Q: The target is pyridoxamine 5'-phosphate oxidase from Actinomycetes: MPTRLLDLLNAPNPCLIATTNPDGSPQMTQTWVDTDGKHVLINTVQGFRKLRNIERDPRVAVSILDGADPSTYYSLAGTVISMDTEGARESIDRIAEKYTGKPYQNYGGGEQVRVLLTIRVDRIIHAPWH

The starting design is a 75-residue minibinder: SAAERRAARIRAFVKRVYGEAKRRIDAMKDPAKRAKFKKELNEVSNDIDEYTYMGVIPEHLAGKLFRVYQKVLAQ

Modelled complex:
Amino acid sequence: MPTRLLDLLNAPNPCLIATTNPDGSPQMTQTWVDTDGKHVLINTVQGFRKLRNIERDPRVAVSILDGADPSTYYSLAGTVISMDTEGARESIDRIAEKYTGKPYQNYGGGEQVRVLLTIRVDRIIHAPWH
Amino acid sequence: SAAERRAARIRAFVKRVYGEAKRRIDAMKDPAKRAKFKKELNEVSNDIDEYTYMGVIPEHLAGKLFRVYQKVLAQ
């Protein structure tokens, strides 16, 4: 992955993920993002629509932009290549610390099983000019 | 700001309504009703968390939670 993309993924920047609903229409959500240096990492929950969509069709689109300069952004076509519960809670706590300064809080109030999505970047649709 | 105060009010509303709904569902004597409403509550709770970003809960999902709570009250 480009160094600039890695820099955006390692910092607390805005990210959007698009998945495909059963009827072919898109679902889009804002999400936090991370990286292991090779993949885009997104943390989600068993039972979320985006996870059910990915289980059926692992193709996703990801947008990541610099929160301080939104014209600096990437548009990515990707494939979810793994969905792991092991280590996923530790992952979301680290990501939450990056974005908020605190461990993860469940705003809906329910019990959760966290799932870490590992996304291979298949194509860079847009990259910043510099 | 007014937007931040509104977001905080919705978070407090959701926390209160979820807690009360859960308490009443857990106290239901009929195991089938209890399981049905636990599932319904969990589904709306998941929707809320999936679409909440930086503490901003979509208002229509807070409304959906309240509708689940109203069904629980009618039992």
């Amino acid at each position: 992955m480009p160094t600039r993309l890695l820099d955006l993924l390692n910092a607390p920047n805005p990210c959007l993920i698009a998945t495909t609903n059963p009827d072919g229409s898109p679902q889009m959500t804002q999400t936090w993002v991370d990286t292991d240096g090779k993949h885009v990492l997104i943390n989600t929950v068993q039972g979320f629509r985006k996870l059910r969509n990915i289980e059926r069709d692992p193709r996703v689109a990801v947008s990541i932009l610099d929160g301080a300069d939104p014209s600096t952004y990437y548009s990515l076509a990707g494939t979810v290549i793994s969905m792991d519960t092991e280590g996923a809670r530790e992952s979301i706590d680290r990501i939450a610390e990056k974005y908020t300064g605190k461990p993860y809080q469940n705003y809906g109030g329910g019990e959760q099983v966290r799932v870490l999505l590992t996304i291979r970047v298949d194509r860079i649709i847009h990259a910043p000019w510099h | 700001s007014a937007a931040e105060r509104r977001a905080a009010r919705i978070r407090a509303f959701v926390k209160r309504v979820y807690g009360e709904a859960k308490r009443r569902i857990d106290a239901m004597k009929d195991p089938a009703k209890r399981a049905k409403f636990k599932k319904e509550l969990n589904e709306v709770s998941n929707d809320i968390d999936e679409y909440t970003y930086m503490g901003v809960i979509p208002e229509h999902l807070a409304g959906k939670l309240f509708r689940v709570y109203q069904k629980v009250l009618a039992q």

What does the site look like?

A: It includes the target's strand from Gln27 to Gln30, the adjoining Thr31 and Trp32, a patch around Phe48, and a glycine-rich loop from Tyr104 to Gln112. Every structure and binding outcome here is a computational prediction, not a measurement.

Q: The first step puts asparagine in place of the binder's Asp49, which lies against target Phe48 and hydrogen-bonds to Tyr104 and Gln112. Does it bind less or more avidly?

A: More avidly, by prediction, so it becomes the baseline, the best design so far. Asn49 keeps target Phe48 but bonds instead to Asn106 and the backbone of Tyr107, Gly108 and Gly109. An amide both donates and accepts hydrogen bonds, which probably suits this exposed backbone.

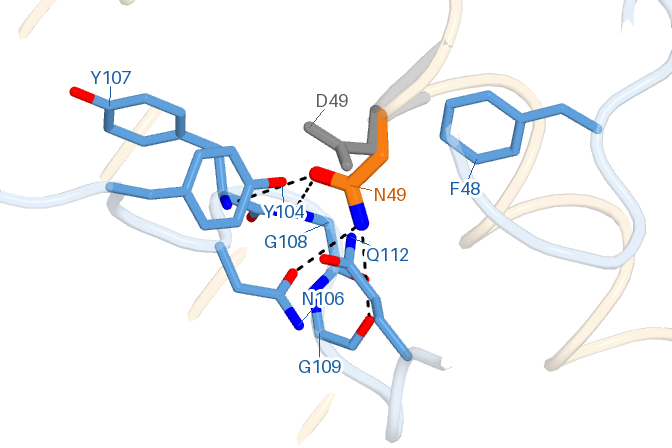
Asparagine (orange) in place of Asp49 (gray), with target residues in blue, including Phe48 and Asn106 to Gly109. These views use one predicted model apiece and draw its polar contacts as dashes; the text counts only contacts that most of the models share.

Q: Binder Tyr51 hydrogen-bonds to target Gln27 and rests on Thr29. Would you keep or drop asparagine in its place?

A: Drop it; predicted binding suffers. Asn51 only grazes target Thr29 and seems too short to reach Gln27.

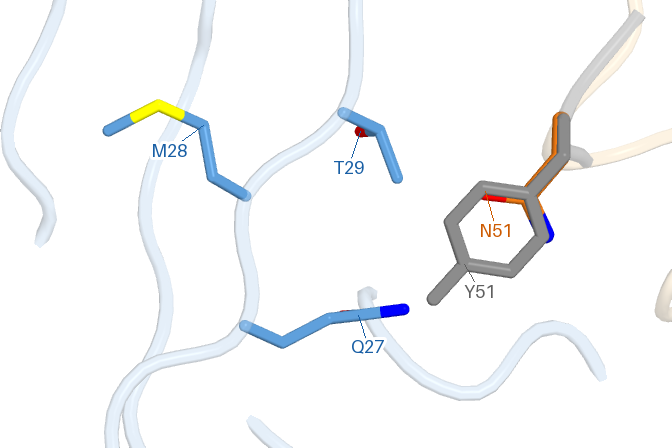
Asparagine in place of Tyr51, beside target Gln27, Met28 and Thr29.

Q: Binder Glu50 nestles against target Phe48, hydrogen-bonds to Gln27 and the backbone of Arg49 and Lys50, and forms a salt bridge with Lys50. Is leucine in its place worth pursuing?

A: No, it is predicted to bind far worse. No reliable bound arrangement emerges, plausibly because leucine can make none of those polar bonds.

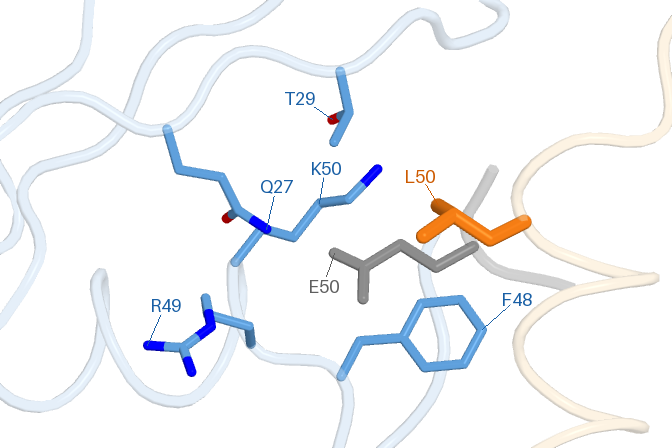
Leucine in place of Glu50, near target Gln27, Arg49 and Lys50.

Q: With glutamine in place of that same Glu50, is binding weaker or stronger?

A: Far weaker, as modelled, and the binder's placement is uncertain. Glutamine has nearly glutamate's shape, which suggests that the charged carboxylate matters.

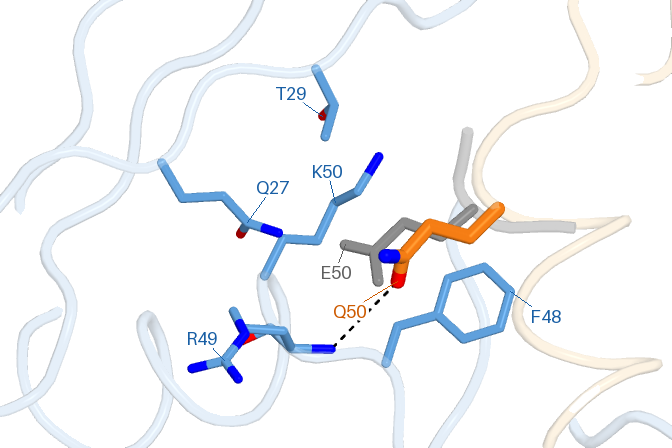
Glutamine in place of Glu50, near target Gln27, Arg49 and Lys50.

Q: Next come histidine in place of Tyr18 and leucine in place of Phe66. Tyr18 touches target Gly109 and bonds to Gly110's backbone; binder Phe66 has no lasting target contact. Keep or drop?

A: Keep both; computed binding improves, making this the baseline. His18 retains the contact with target Gly109 and the bond to Gly110, while binder Leu66 stays unengaged. The contacts don't explain the gain, and neither substitution can be credited alone.

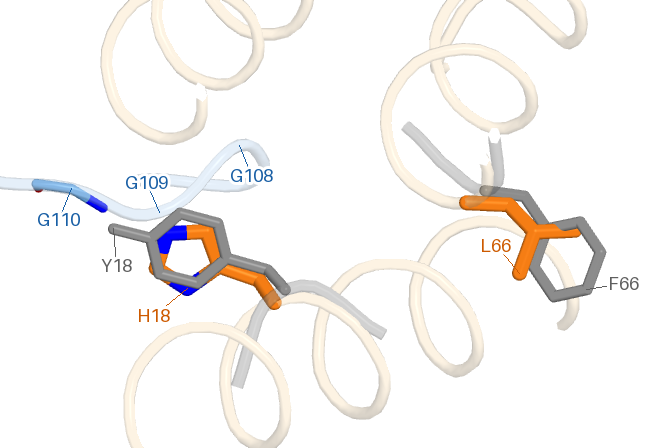
Histidine in place of Tyr18 and leucine in place of Phe66, with target Gly108 to Gly110.

Q: Binder Asn49 bonds to the target's glycine-rich loop, and binder Tyr51 to target Gln27. Is glutamine in place of Asn49, with leucine in place of Tyr51, worth pursuing?

A: No, expected binding is much worse. Gln49 trades its loop bonds for one to target Gln112, Leu51 keeps only target Thr29, and binder His18 loses its backbone bond. Either substitution could be responsible.

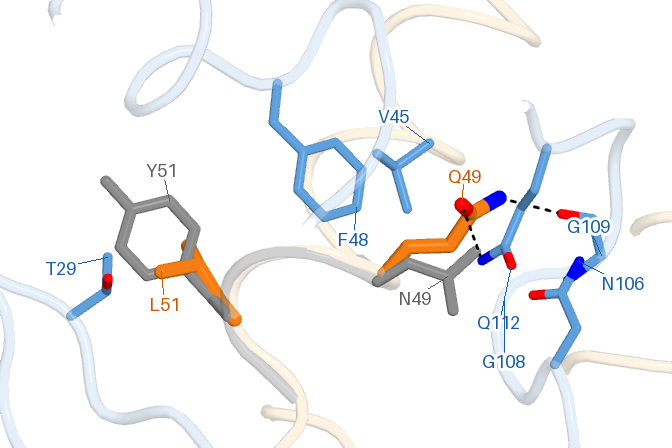
Glutamine in place of Asn49 and leucine in place of Tyr51, with target Thr29, Phe48 and Gln112.

Q: Leucine in place of Glu50 comes up again, with the glutamate still bonded to target Gln27, Arg49 and Lys50. Does it bind less or more avidly than the current baseline?

A: Far less avidly, in the prediction. Again there is no dependable placement, so the intervening changes apparently cannot compensate for the missing carboxylate.

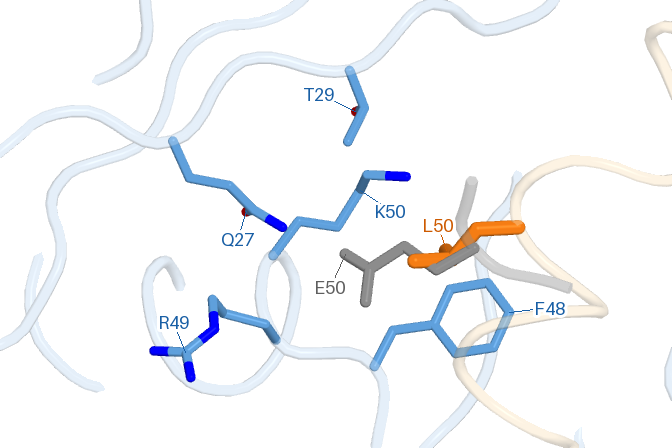
Leucine in place of Glu50, laid onto the earlier design's pose, near target Gln27, Arg49 and Lys50.

Q: Binder Asn42 makes no consistent contact with the target. Would you keep glutamine in its place?

A: Keep it as the new baseline; modelled binding improves. Gln42 bonds to the backbone of target Glu111, probably thanks to its extra reach, although binder Asn49 loses its bond to target Tyr107.

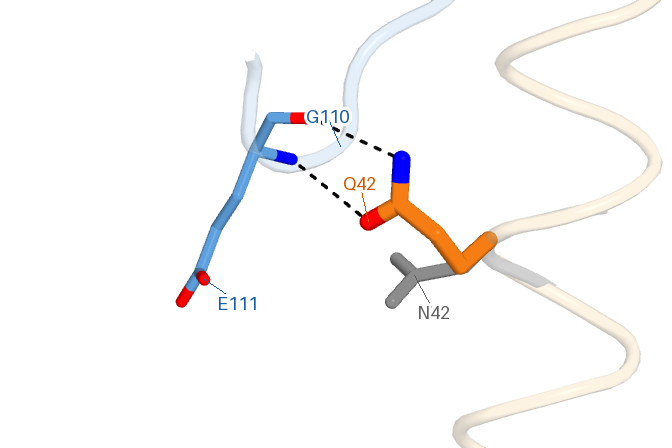
Glutamine in place of Asn42, beside target Gly110 and Glu111.

Q: Is threonine in place of His18, which touches target Gly109 and bonds to Gly110, worth pursuing?

A: No, predicted binding is far worse. Thr18 merely brushes target Gly108. Tyrosine and histidine both reach the target's Gly110 backbone, so threonine is likely too short.

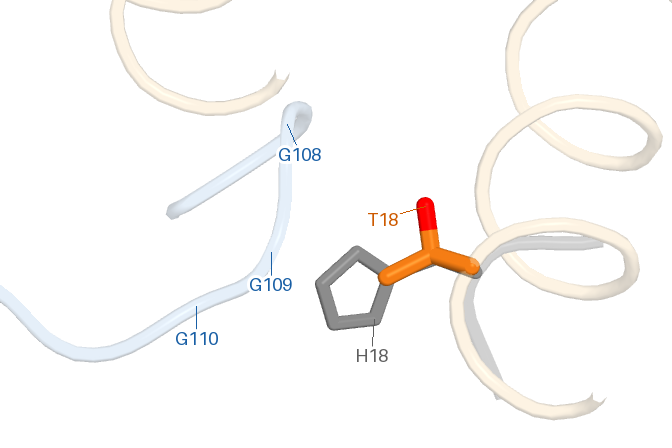
Threonine in place of His18, beside target Gly108 to Gly110.

Q: Binder Asn46 leans on target Phe48, and binder Tyr53 covers target Gln30, Thr31 and Trp32. Does phenylalanine in place of Asn46, with isoleucine in place of Tyr53, weaken or strengthen binding?

A: It greatly weakens computed binding. Phe46 adds contact with target Gly47, but Ile53 retains only target Gln30. Losing the broad tyrosine ring may be the cost, though the two effects aren't separated.

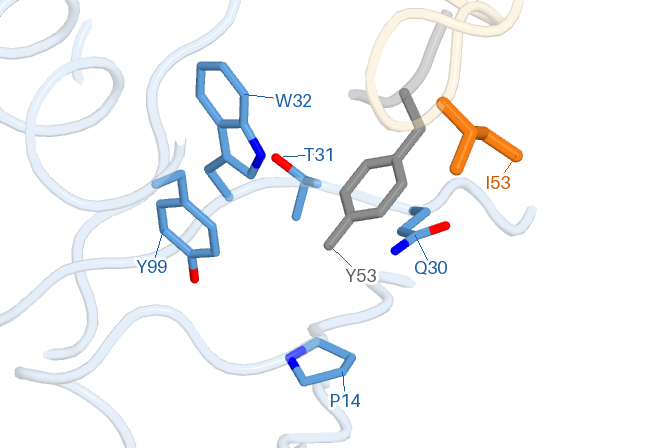
Isoleucine in place of Tyr53, near target Gln30, Thr31 and Trp32.

Q: Binder Arg11 lies against target Tyr107. Keep or drop asparagine in its place?

A: Drop it; binding is expected to suffer. Asn11 still touches target Tyr107, and other contacts with that residue appear, while binder Met54 loses target Thr100. These mixed changes give no clear explanation.

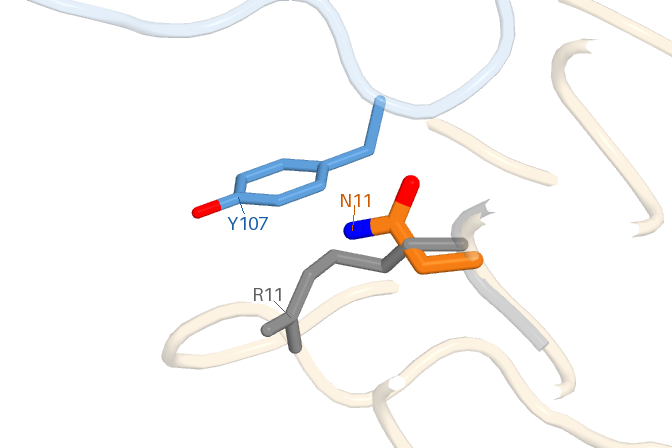
Asparagine in place of Arg11, beside target Tyr107.

Q: Binder Ser45 hydrogen-bonds to the backbone of target Gly108. Is glutamate in its place worth pursuing?

A: No, it is modelled as binding much worse. Glu45 finds no stable partner, and binder Arg11 and His18 lose their hold on the loop. A longer, charged side chain probably fits poorly here.

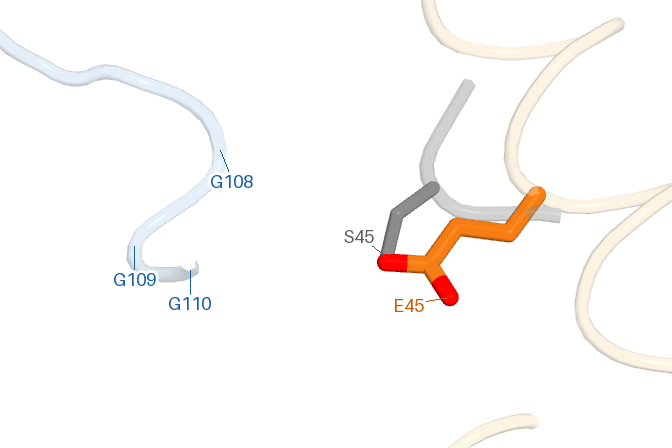
Glutamate in place of Ser45, beside target Gly108 to Gly110.

Q: Binder Gln42 bonds to target Glu111, and binder Asn46 meets target Phe48. With tyrosine in place of Gln42 and glutamate in place of Asn46, is binding less or more avid?

A: Far less avid, by prediction. Glu46 gains a salt bridge to target Arg52, but Tyr42 makes no lasting contact, and binder His18 and Ser45 lose their backbone bonds. Those losses seem to outweigh the bridge, whichever substitution causes them.

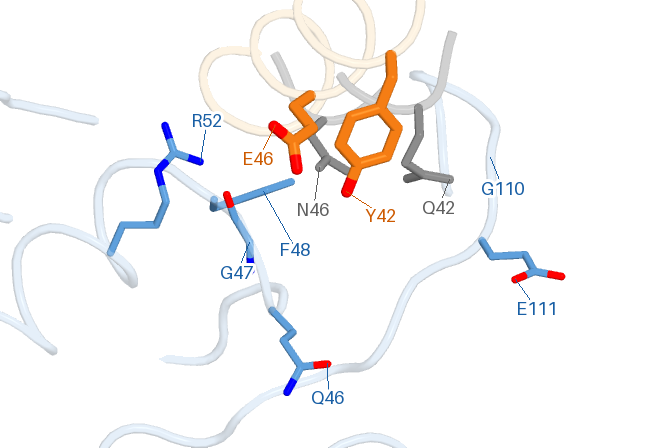
Glutamate in place of Asn46 and tyrosine in place of Gln42, with target Phe48, Arg52 and Glu111.

Q: Binder Val44 has no regular target partner, while Ser45 bonds to target Gly108. Would you keep alanine in place of each?

A: Drop the pair; computed binding suffers. Ala44 remains unengaged, and Ala45 only skims the loop's glycines. The missing hydroxyl is a plausible cause, but losing the valine may contribute.

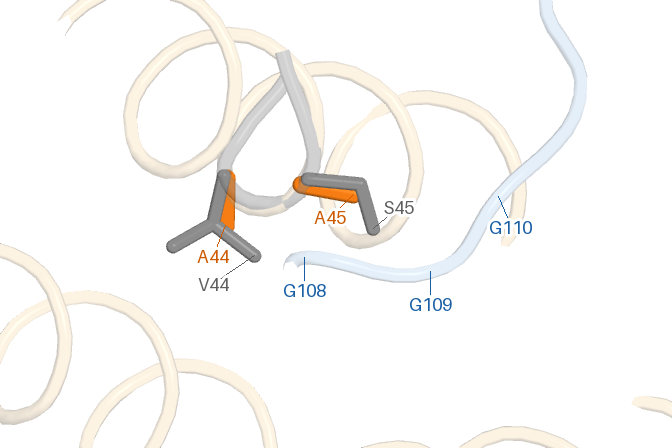
Alanine in place of both Ser45 and Val44, with target Gly108 to Gly110.

Q: In this baseline, binder Glu50 keeps its hydrogen bonds to target Gln27, Arg49 and Lys50, without the salt bridge. Is tryptophan in its place worth pursuing?

A: No, predicted binding is far worse, with no trustworthy bound structure. Like leucine and glutamine, tryptophan lacks the carboxylate this spot appears to need.

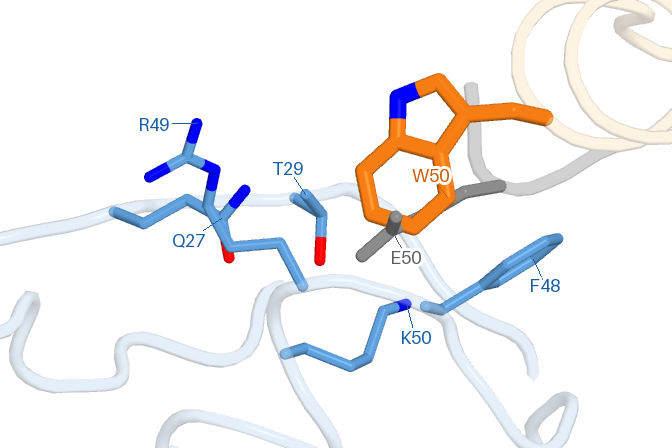
Tryptophan in place of Glu50, near target Gln27, Arg49 and Lys50.

Q: Binder Ile57 rests against target Tyr107. With glutamine in its place, does the design bind less or more avidly?

A: Much less avidly, as modelled. Gln57 hardly meets target Tyr107 and Gly108, and binder His18 and Gln42 lose their backbone bonds. The hydrophobic contact may help position the whole loop.

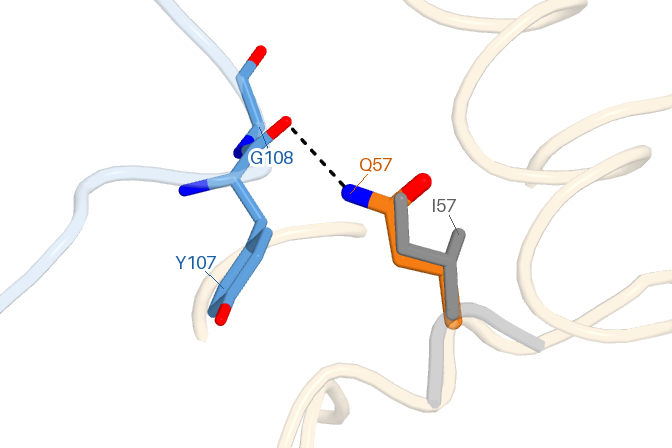
Glutamine in place of Ile57, beside target Tyr107 and Gly108.

Q: Which design is best overall?

A: The one carrying His18, Gln42, Asn49 and Leu66. It has a confidently modelled interface and is predicted to bind far better than the start: SAAERRAARIRAFVKRVHGEAKRRIDAMKDPAKRAKFKKELQEVSNDINEYTYMGVIPEHLAGKLLRVYQKVLAQ

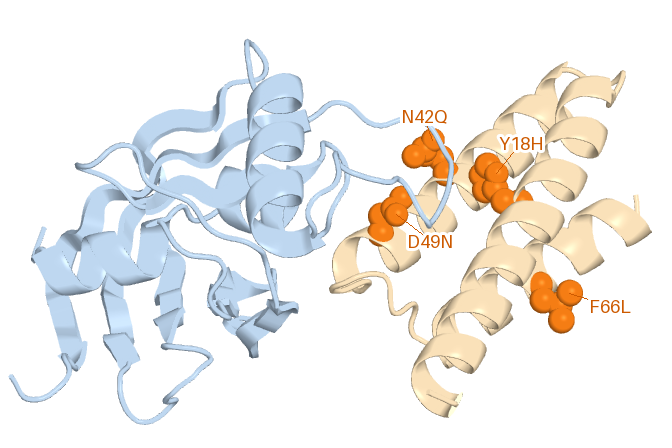
The final complex, with the target pale blue, the binder pale orange and the side chains changed from the start as orange spheres.

Q: What does this target want from a binder?

A: The predictions favor glutamate at binder position 50, accepting hydrogen bonds from target Gln27 and the backbone of Arg49 and Lys50. Along the glycine-rich loop, they favor polar side chains sized to meet its backbone: the binder's His18, Gln42, Ser45 and Asn49. They also favor binder Arg11 and hydrophobic Ile57 against target Tyr107, and binder Tyr51 on the strand, while binder Tyr53 and Met54 cover target Trp32.

They argue against removing the carboxylate at binder position 50, short side chains at 11, 18 or 51, a long charged one at 45, a polar one at 57, and gaining a salt bridge at the expense of the loop's backbone bonds.